# Reshaping an antibody's interface with RecX

The surface covered by this antibody ran along a helix rich in charged and polar side chains, across a loop of small and hydrophobic residues, and onto neighbouring helices. It belonged to the regulatory protein RecX from the Pseudomonas syringae group, and the binder was an Fv, a pair of heavy and light variable domains. Every structure and outcome here reflects a computer's prediction of the interface, not an experiment.

Target sequence: MQRADIEQALRECGVDWQEKLHELWQRKFAGALPVDARERARQGRFLSYRGYPLDMIGRLLSGRGGDD

Starting design: VH: EVQLVESGAEVKKPGASVKVSCKASGYTFLNYALHWVRQAPGQRLEWMGWIHPYFNTTKYSQKFQDRVTITRDTSASTAYMELSSLRSEDTAIYYCARPNYDDDDDDDDGGGELRWYWGQGTLVTVSS VL: QSALTQPASVSGSPGQSITISCTGTSSDIGKYKQVSWFQQHPGKAPKLMLYDASKRPSGVSSRFSGSKSGNTASLTISGLQAEDEADYYCSSFASGSTYVFGGGTKLTVL

A model of the two together, with the target as the first chain:
């Protein structure tokens, strides 16, 4: 297995996981960004139980908290 | 209370375009995906697409993807659906809608109770 | 993307039970539990009756129940009442983060 093939597979797995996370979030929460810390924790627990990395979940759910 | 108020009825000729607006109030517009669904008189509901206003991302039904554009104006809390190359079979009521899982439920599946909030509908009539 | 297949009409007498079927594919009903049923009376926007195949929102009678198996979802209405006469639509989440509706079923209560 060549290094280039390994690096491509890792990049593709990362993109695929982000797409799967966004799809799960869209269908389970209807794309609703959490409005407070309680809701963020609730959504975060659900997504974490499905095996998604906490840093991915944090970036998705903190989209509401970005700069204005 | 969640409200979705759509623009008024329109009459168009074949080949023209129409742009329907949906002004949201009673919730944070950026936080929720907003859908467009149409219904011709006496006919089925057809999902056209959704937009997520925060990410400015869209998904479209394969049937409409070549003719529909969904946009938003975040400063006006308003989404728009534009349908081009109109034909008589595009005569329909066009709804905007916002599905959401409202959390009044203590179950552990993370989803809550689903609710759909609908606009009042916009009649678009396409005739020669 | 094809509409989900529903019978064009069903009928029943007051007090009876009826079932409305909704058949899709492995890219929608067969893959996702996010299947909803809407009731629509003439001139009104659709009202959500069931979601996630079998769950009822608050305020929806326990006479409405749902299930799915394979590529087919079902809505069952027990103890039919005159006000149940309406159009019924299923919908499903579908591949590509899209949605699809069924063709609708007219329920007549005789």
């Amino acid at each position: 297995m060549q290094r280039a093939d390994i690096e491509q597979a890792l990049r593709e797995c990362g993109v695929d996981w982000q797409e799967k996370l966004h799809e799960l979030w869209q269908r389970k929460f209807a794309g609703a960004l959490p409005v407070d810390a309680r809701e963020r924790a609730r959504q975060g627990r659900f997504l974490s139980y499905r095996g998604y990395p906490l840093d991915m979940i944090g970036r998705l759910l903190s989209g509401r908290g970005g700069d204005d | 209370e969640v409200q979705l108020v759509e623009s008024g009825a329109e009459v168009k000729k074949p080949g023209a375009s129409v742009k329907v607006s949906c002004k949201a109030s009673g919730y944070t517009f950026l936080n929720y995906a907003l859908h467009w669904v149409r219904q011709a008189p006496g006919q089925r509901l057809e999902w056209m697409g959704w937009i997520h206003p925060y990410f400015n991302t869209t998904k479209y039904s394969q049937k409409f993807q070549d003719r529909v554009t969904i946009t938003r104006d975040t400063s006006a809390s308003t989404a728009y659906m534009e349908l081009s190359s109109l034909r008589s079979e595009d005569t329909a009521i066009y709804y905007c809608a916002r599905p959401n899982y409202d959390d009044d439920d203590d179950d552990d599946d993370g989803g809550g109770e689903l609710r759909w909030y609908w606009g009042q509908g916009t009649l678009v009539t396409v005739s020669s | 993307q094809s509409a989900l297949t529903q019978p064009a009409s069903v009928s029943g007498s007051p007090g009876q039970s009826i079932t409305i079927s909704c058949t899709g594919t492995s890219s929608d009903i067969g893959k996702y539990k996010q299947v909803s049923w809407f009731q629509q009376h003439p001139g009104k926007a659709p009202k959500l009756m069931l979601y996630d195949a079998s769950k009822r929102p608050s305020g929806v009678s326990s006479r409405f129940s749902g299930s799915k198996s394979g590529n087919t979802a079902s809505l069952t209405i027990s103890g039919l009442q005159a006000e149940d006469e309406a159009d019924y639509y299923c919908s499903s989440f579908a591949s590509g983060s899209t949605y699809v509706f069924g063709g609708g079923t007219k329920l007549t209560v005789l």

The prefixes H: and L: mark the binder's heavy and light chains, and unprefixed residues belong to the target. Numbering is sequential along each chain, not an antibody scheme.

At the start, the light chain met the helix at Glu23 and Arg27. The heavy chain's first two binding loops, CDR-H1 and CDR-H2, covered Trp25, Gln26 and the loop from Gly31 to Leu33, while the acidic CDR-H3 reached Lys28, Phe29, Ala30 and Arg42. Each new design was built from, and compared with, the best so far, called the working design.

## Design 1: H:glycine 112 to tyrosine and L:phenylalanine 93 to lysine

H:glycine 112 to tyrosine with L:phenylalanine 93 to lysine gave a much worse predicted binder. H:Gly112 in CDR-H3 had grazed Arg42, and L:Phe93 in CDR-L3 had rested against Glu23 and Arg27. The variant could not be placed reliably. Lysine may have been repelled by Arg27, or tyrosine may have crowded its loop, and the pair was dropped.

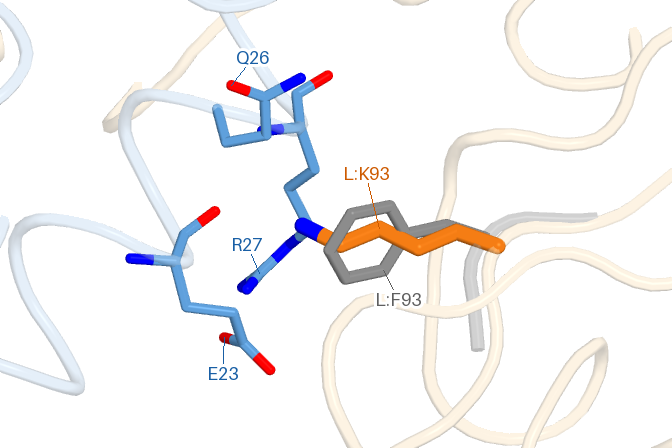
L:phenylalanine 93 to lysine, overlaid on the earlier pose, with the old side chain gray, the new one orange, and target Glu23, Gln26 and Arg27 blue. These views use one predicted model apiece and draw its polar contacts as dashes; the text goes by what most predictions agree on, which may be fewer bonds.

## Design 2: L:tyrosine 99 to aspartate

L:tyrosine 99 to aspartate yielded a binder expected to grip less firmly than the working design. This CDR-L3 tyrosine had only brushed Gln26, yet without it the binding arrangement became uncertain. A short, charged side chain probably could not fill the same space, and tyrosine stayed.

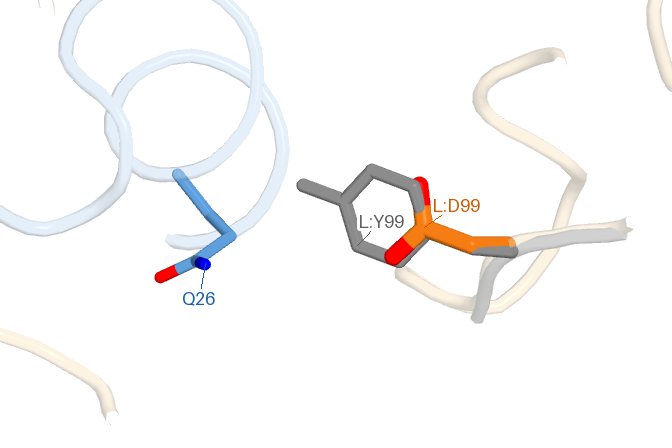
L:tyrosine 99 to aspartate, beside Gln26.

## Design 3: H:glycine 111 to glutamine and L:tyrosine 32 to isoleucine

H:glycine 111 to glutamine with L:tyrosine 32 to isoleucine was a large predicted regression, and was discarded. H:Gly111 had lain lightly against Lys28 and Arg42, while L:Tyr32 in CDR-L1 had hydrogen-bonded to Glu23 and leaned on Arg27. No dependable complex emerged. Isoleucine cannot make that side-chain bond, and glutamine adds bulk to a flexible loop, so either could have been responsible.

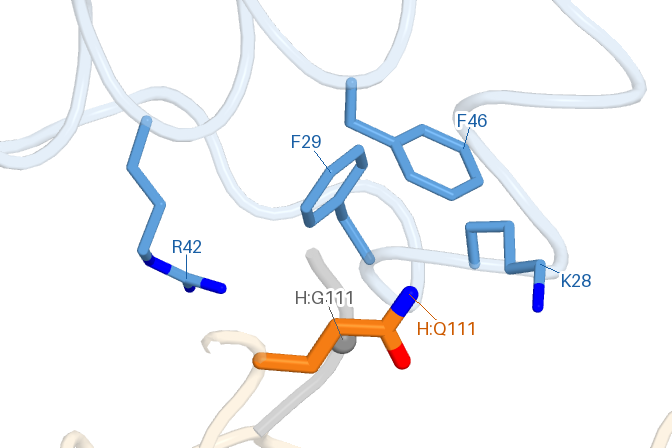
H:glycine 111 to glutamine, overlaid on the earlier pose, near Lys28, Phe29, Arg42 and Phe46.

## Design 4: H:arginine 115 to serine

In the computational screen, H:arginine 115 to serine was predicted to strengthen binding, and it entered the working design. Neither residue at this CDR-H3 position touched the target consistently, and H:Tyr101 lost its contact with Lys28, so the contacts did not explain the gain. Removing a positive charge may have suited a surface bearing several basic residues, or let the loop settle differently.

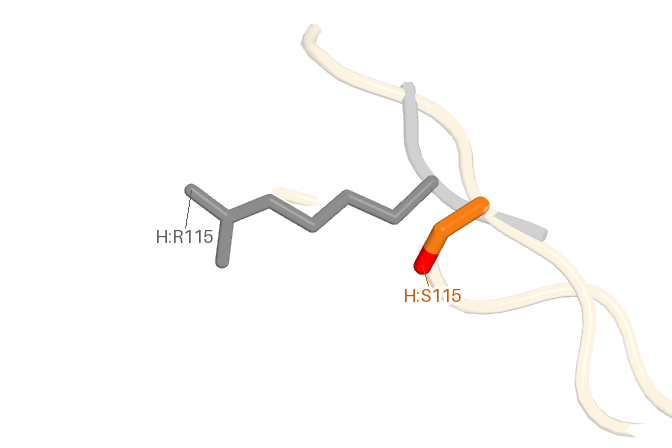
H:arginine 115 to serine, with no target residue close enough to draw.

## Design 5: L:phenylalanine 93 to glutamine

L:phenylalanine 93 to glutamine made a far worse binder in the prediction. With the ring against Glu23 and Arg27 gone, the antibody found no convincing position. Glutamine is neutral, so charge repulsion was not needed for a loss here. Like lysine, it lacks a flat face to lay against those long side chains, which suggested that the ring mattered. Phenylalanine was retained.

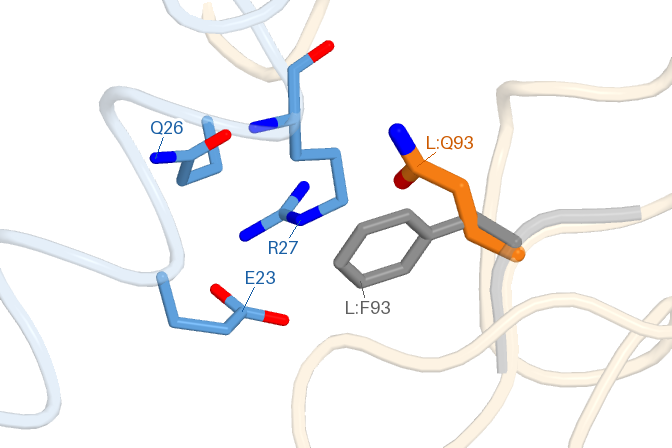
L:phenylalanine 93 to glutamine, overlaid on the earlier pose, beside Glu23, Gln26 and Arg27.

## Design 6: H:histidine 52 to methionine

H:histidine 52 to methionine produced a weaker modelled grip and was not kept. In CDR-H2, histidine had contacted Trp25, Gly31 and Leu33 and hydrogen-bonded to the Gly31 backbone. Methionine still touched Gly31 and Leu33 but lost Trp25 and the bond. New hydrogen bonds, from the H:Ala33 backbone to Gly31 and from L:Ser97 to Gln26, apparently could not replace a ring that offered both packing and polarity.

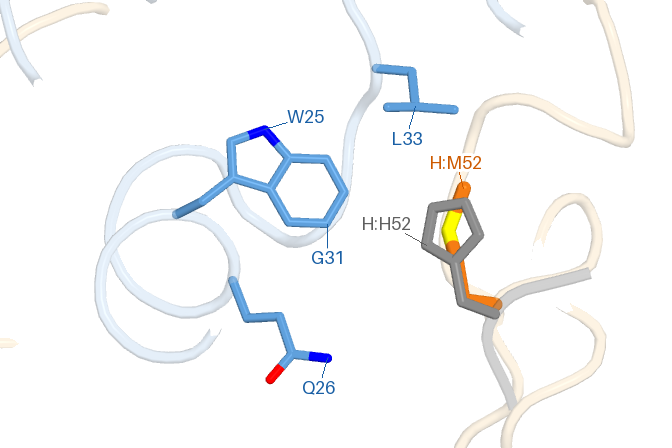
H:histidine 52 to methionine, among Trp25, Gln26, Gly31 and Leu33.

## Design 7: L:tyrosine 99 to phenylalanine

L:tyrosine 99 to phenylalanine was computed to be a large step back from the working design. The light touch on Gln26 disappeared, while H:Tyr101 regained Lys28. Such small changes hardly explained the size of the loss. Since aspartate had also fared worse, the position probably needed a polar group held at the far end of a ring, and tyrosine remained.

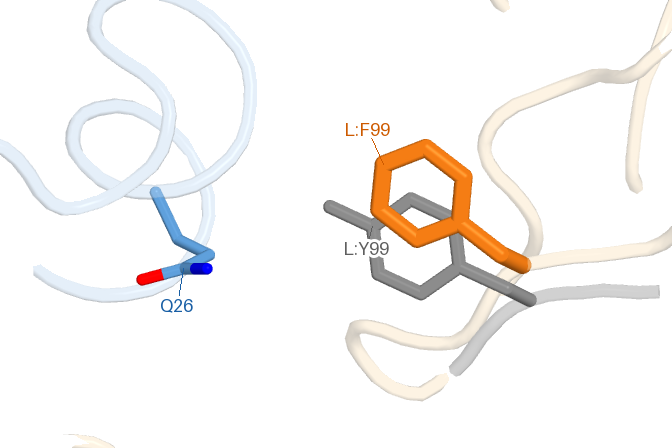
L:tyrosine 99 to phenylalanine, beside Gln26.

## Design 8: H:alanine 33 to methionine

H:alanine 33 to methionine was predicted to tighten binding and was carried forward. The small CDR-H1 alanine had only skimmed Gln26, Ala30 and Gly31, whereas methionine settled against Gln26 and Gly31. Its flexible, uncharged side chain probably filled spare room where the helix met the loop. Elsewhere, H:Tyr101 gained packing and a hydrogen bond with Glu39, and H:His52 lost its packing against Gly31.

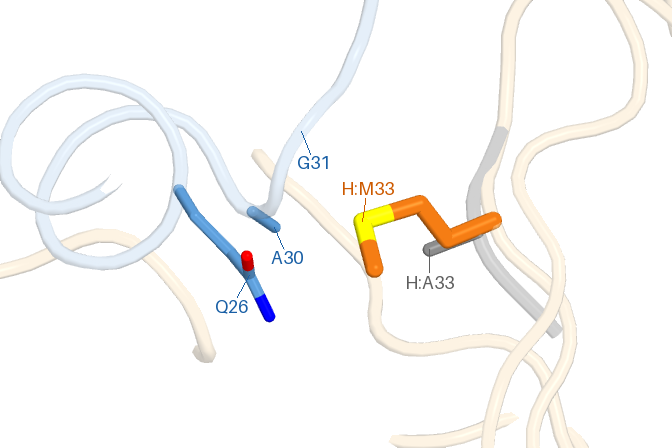
H:alanine 33 to methionine, beside Gln26, Ala30 and Gly31.

## Design 9: H:tyrosine 54 to glycine

H:tyrosine 54 to glycine brought no real change in predicted binding, so the working design stood. The CDR-H2 ring had covered Leu33 and Gly63, while glycine merely grazed Arg64, Gly65 and Gly66. H:His52 recovered its packing against Gly31, and the backbones of H:Asp107 and H:Asp108 bonded to Arg50 and Lys28, respectively. Either the ring contributed little or these gains offset its removal.

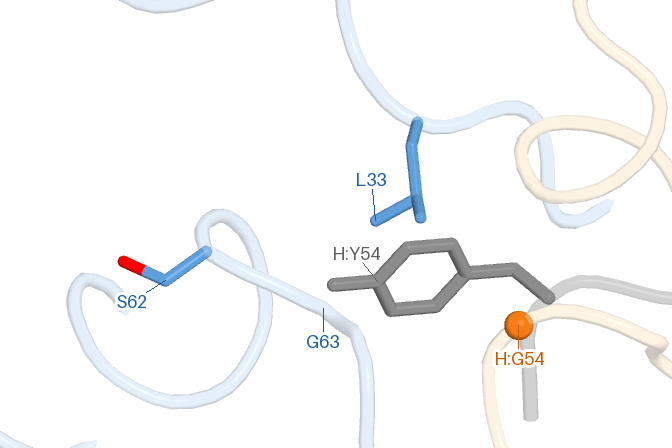
H:tyrosine 54 to glycine, near Leu33, Ser62 and Gly63.

## Design 10: H:aspartate 104 to glycine and L:glutamine 34 to tryptophan

H:aspartate 104 to glycine with L:glutamine 34 to tryptophan yielded a binder expected to hold far less firmly. H:Asp104 had been at the fringe of Arg42, and L:Gln34 in CDR-L1 had rested on Arg27. The variant's position was left unresolved. Tryptophan may have been too large, or glycine may have loosened CDR-H3, and neither was adopted.

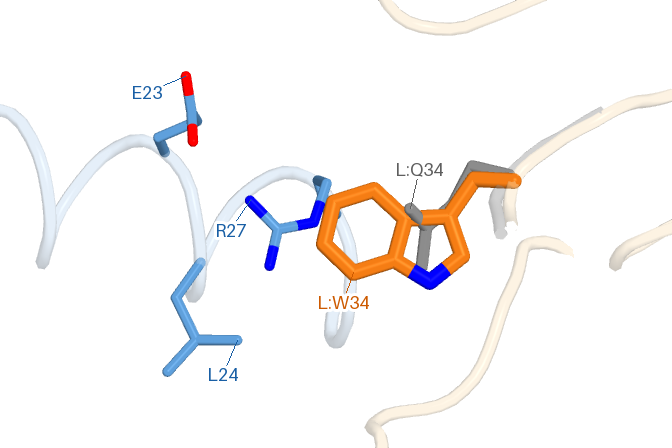
L:glutamine 34 to tryptophan, overlaid on the earlier pose, near Glu23, Leu24 and Arg27.

## Design 11: H:asparagine 31 to isoleucine

H:asparagine 31 to isoleucine was predicted to be about level with the working design and was not retained. Isoleucine preserved this CDR-H1 position's packing and backbone hydrogen bond with Leu33, and added Val35, a fitting hydrophobic partner. However, H:Tyr101 traded Glu39 for Lys28 and Ala30, H:Gly110 lost a backbone bond to Lys28, and L:Lys33 approached the like charge of Lys28. Gains and losses seemed to cancel.

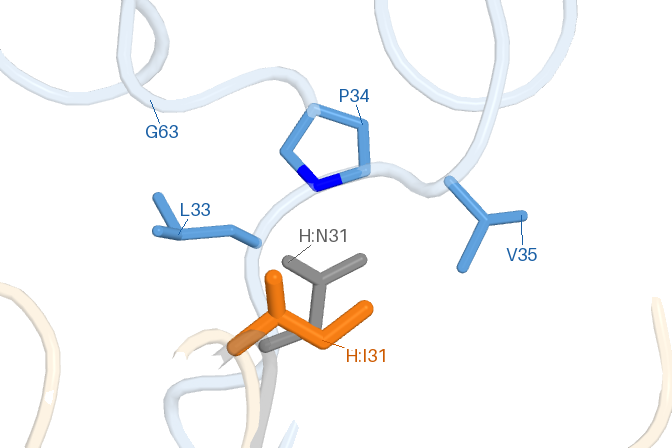
H:asparagine 31 to isoleucine, beside Leu33, Pro34, Val35 and Gly63.

## Design 12: H:asparagine 31 to aspartate

In the screen, H:asparagine 31 to aspartate was predicted to weaken binding sharply, and asparagine stayed. The hold on Leu33 gave way to a complex too uncertain to interpret. Aspartate is nearly the same shape as asparagine, and the differently shaped isoleucine had been tolerated. The likely problem was therefore a negative charge against a hydrophobic loop.

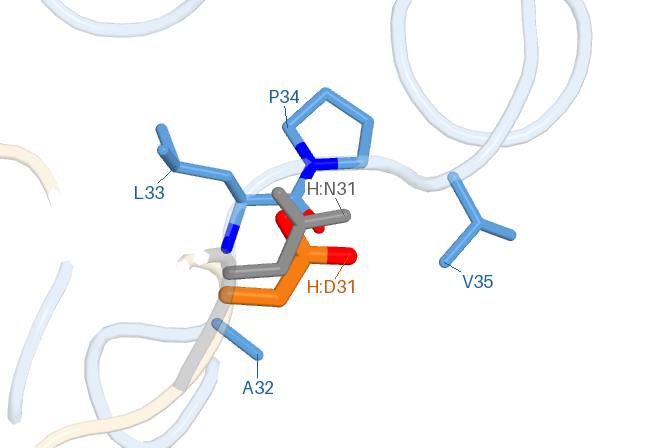
H:asparagine 31 to aspartate, overlaid on the earlier pose, near Ala32, Leu33, Pro34 and Val35.

## Design 13: H:histidine 52 to phenylalanine and H:serine 115 to arginine

H:histidine 52 to phenylalanine with H:serine 115 to arginine gave a much worse modelled binder and was set aside. Phenylalanine touched Trp25, Gly31 and Leu33 but could not hydrogen-bond to Gly31, and arginine again found no steady partner. The antibody shifted: H:Tyr101 left Glu39 for Lys28 and Ala30, and H:Asp108 lost a backbone bond to Arg50 while H:Gly110 gained one to Arg42. Both substitutions removed features that earlier designs had favored, so neither could be singled out.

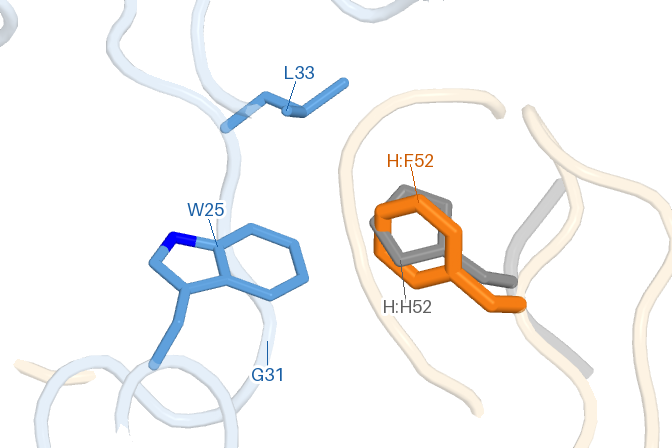
H:histidine 52 to phenylalanine, among Trp25, Gly31 and Leu33.

## Design 14: H:aspartate 104 to glutamate and H:glycine 110 to alanine

H:aspartate 104 to glutamate with H:glycine 110 to alanine left the predicted grip about as firm as before, and the working design was unchanged. Glutamate lost aspartate's faint contact with Arg42, and H:Asp108 lost its bond to Arg50. Alanine kept glycine's hydrogen bond to Lys28, plausibly because that bond used the backbone and a methyl group left it accessible.

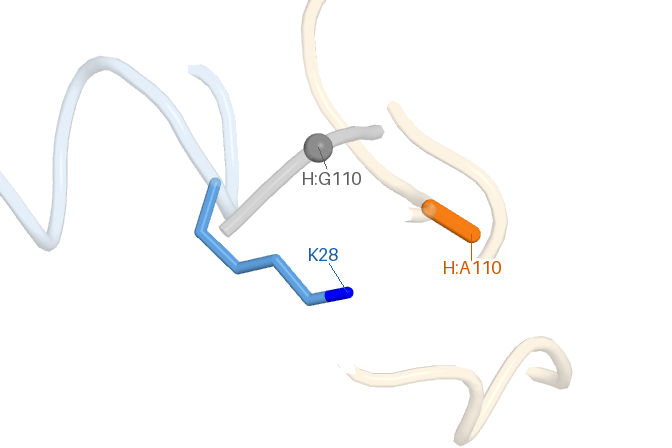
H:glycine 110 to alanine, beside Lys28, with the old binder overlaid on the new pose.

## Design 15: H:methionine 33 to glutamate and H:aspartate 108 to serine

H:methionine 33 to glutamate with H:aspartate 108 to serine marked a steep predicted regression and went no further. Methionine had lain against Gln26 and Gly31, and the H:Asp108 backbone had bonded to Arg50. The variant had no trustworthy placement. That bond had just been lost at little apparent cost, which made a buried glutamate charge the likelier cause, although the pairing left this unproven.

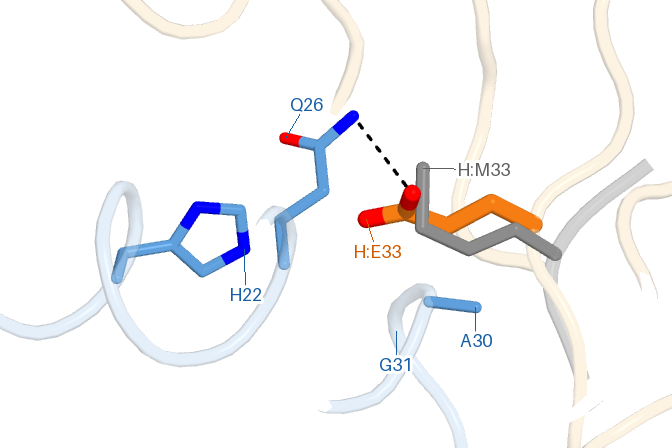
H:methionine 33 to glutamate, near His22, Gln26, Ala30 and Gly31.

## Design 16: H:leucine 114 to serine and L:glutamine 34 to asparagine

H:leucine 114 to serine with L:glutamine 34 to asparagine was predicted to strengthen binding, and both joined the working design. The shorter asparagine kept glutamine's contact with Arg27 and added a hydrogen bond to its backbone. Neither leucine nor serine touched the target steadily, but the adjacent H:Glu113 gained contact with Ala30, while H:Asp108 lost Arg50. A better-placed amide, a reshaped CDR-H3 or both could have accounted for the gain.

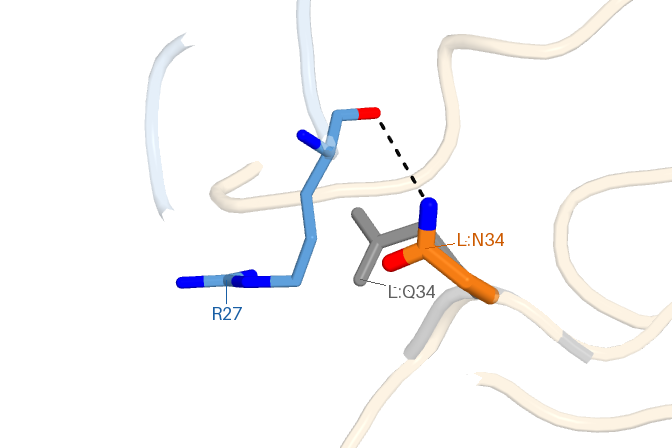
L:glutamine 34 to asparagine, beside Arg27.

## Design 17: H:aspartate 103 to glutamine

H:aspartate 103 to glutamine made essentially no difference to computed binding and was not taken up. This CDR-H3 aspartate had sat near the like-charged Glu39. Glutamine lay against Glu39 instead and made a backbone hydrogen bond to Arg42. The tidier contacts brought no gain, perhaps because aspartate's repulsion from Glu39 had been balanced by attraction to nearby arginines.

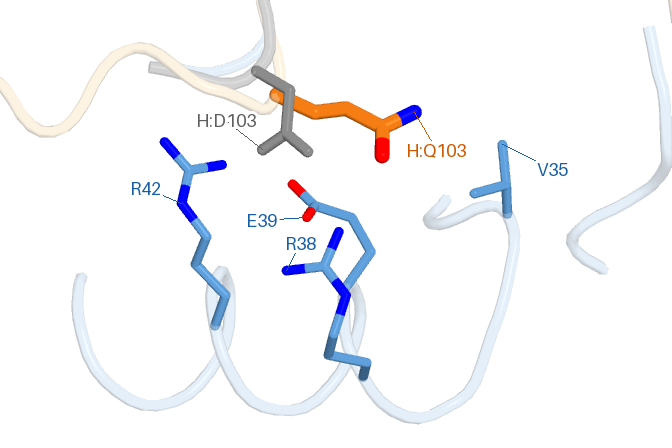
H:aspartate 103 to glutamine, near Val35, Arg38, Glu39 and Arg42.

## Design 18: H:methionine 33 to aspartate

H:methionine 33 to aspartate yielded a binder predicted to grip far less firmly, so methionine stayed. Without its packing against Gln26 and Gly31, no credible arrangement was found. This time the acid was tested alone. Together with the alanine and glutamate results, it suggested a site that rewarded nonpolar bulk and could not accommodate negative charge.

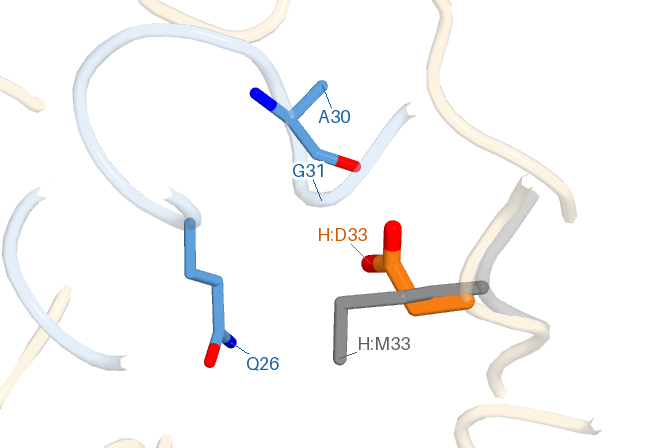
H:methionine 33 to aspartate, overlaid on the earlier pose, beside Gln26, Ala30 and Gly31.

## The resulting antibody

The best overall was design 16, which carried H:alanine 33 to methionine, H:leucine 114 to serine, H:arginine 115 to serine and L:glutamine 34 to asparagine. Its interface was confidently modelled, and its predicted binding was far better than that of the starting design.

Final design: VH: EVQLVESGAEVKKPGASVKVSCKASGYTFLNYMLHWVRQAPGQRLEWMGWIHPYFNTTKYSQKFQDRVTITRDTSASTAYMELSSLRSEDTAIYYCARPNYDDDDDDDDGGGESSWYWGQGTLVTVSS VL: QSALTQPASVSGSPGQSITISCTGTSSDIGKYKNVSWFQQHPGKAPKLMLYDASKRPSGVSSRFSGSKSGNTASLTISGLQAEDEADYYCSSFASGSTYVFGGGTKLTVL

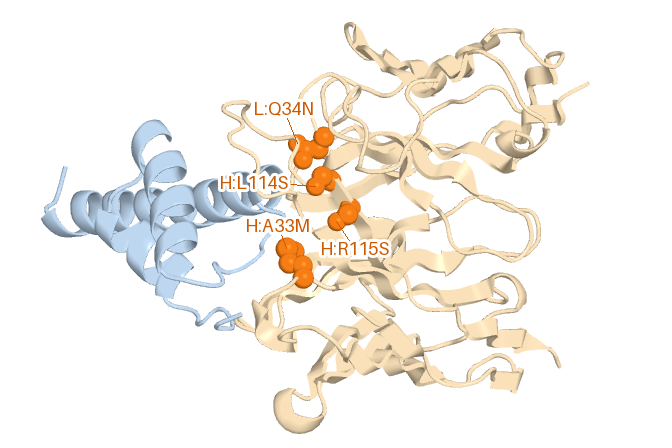
The whole final complex, with the target pale blue, the binder pale orange and the side chains that differ from the start as orange spheres.

## What this target wants from a binder

Along the helix from Glu23 to Arg27, the predictions favored aromatic rings and well-placed polar groups. L:Phe93 covered Glu23, Gln26 and Arg27, and L:Tyr99 hydrogen-bonded to Gln26 in the final model. L:Tyr32 bonded to Glu23 and L:Asn34 to the Arg27 backbone, though neither was tested alone.

Around Trp25, Gln26 and the loop from Gly31 to Leu33, they favored uncharged side chains: flexible, nonpolar H:Met33, the hydrogen-bonding ring of H:His52, and a neutral residue at H:31. H:Trp50 and H:Phe55 added aromatic packing but were never varied, while H:Tyr54 appeared dispensable.

In CDR-H3, the untested H:Tyr101 reached Phe29, Ala32, Glu39 and Gln43, and the untested H:Asp109 formed a salt bridge with Arg50. The predictions preferred serine to arginine at H:115, accepted serine at H:114 alongside L:Asn34, and tolerated modest changes at H:103, H:104 and H:110. They argued against acids at H:31 and H:33, and against giving up the ring at L:93, the hydroxyl-bearing ring at L:99 or the polar ring at H:52.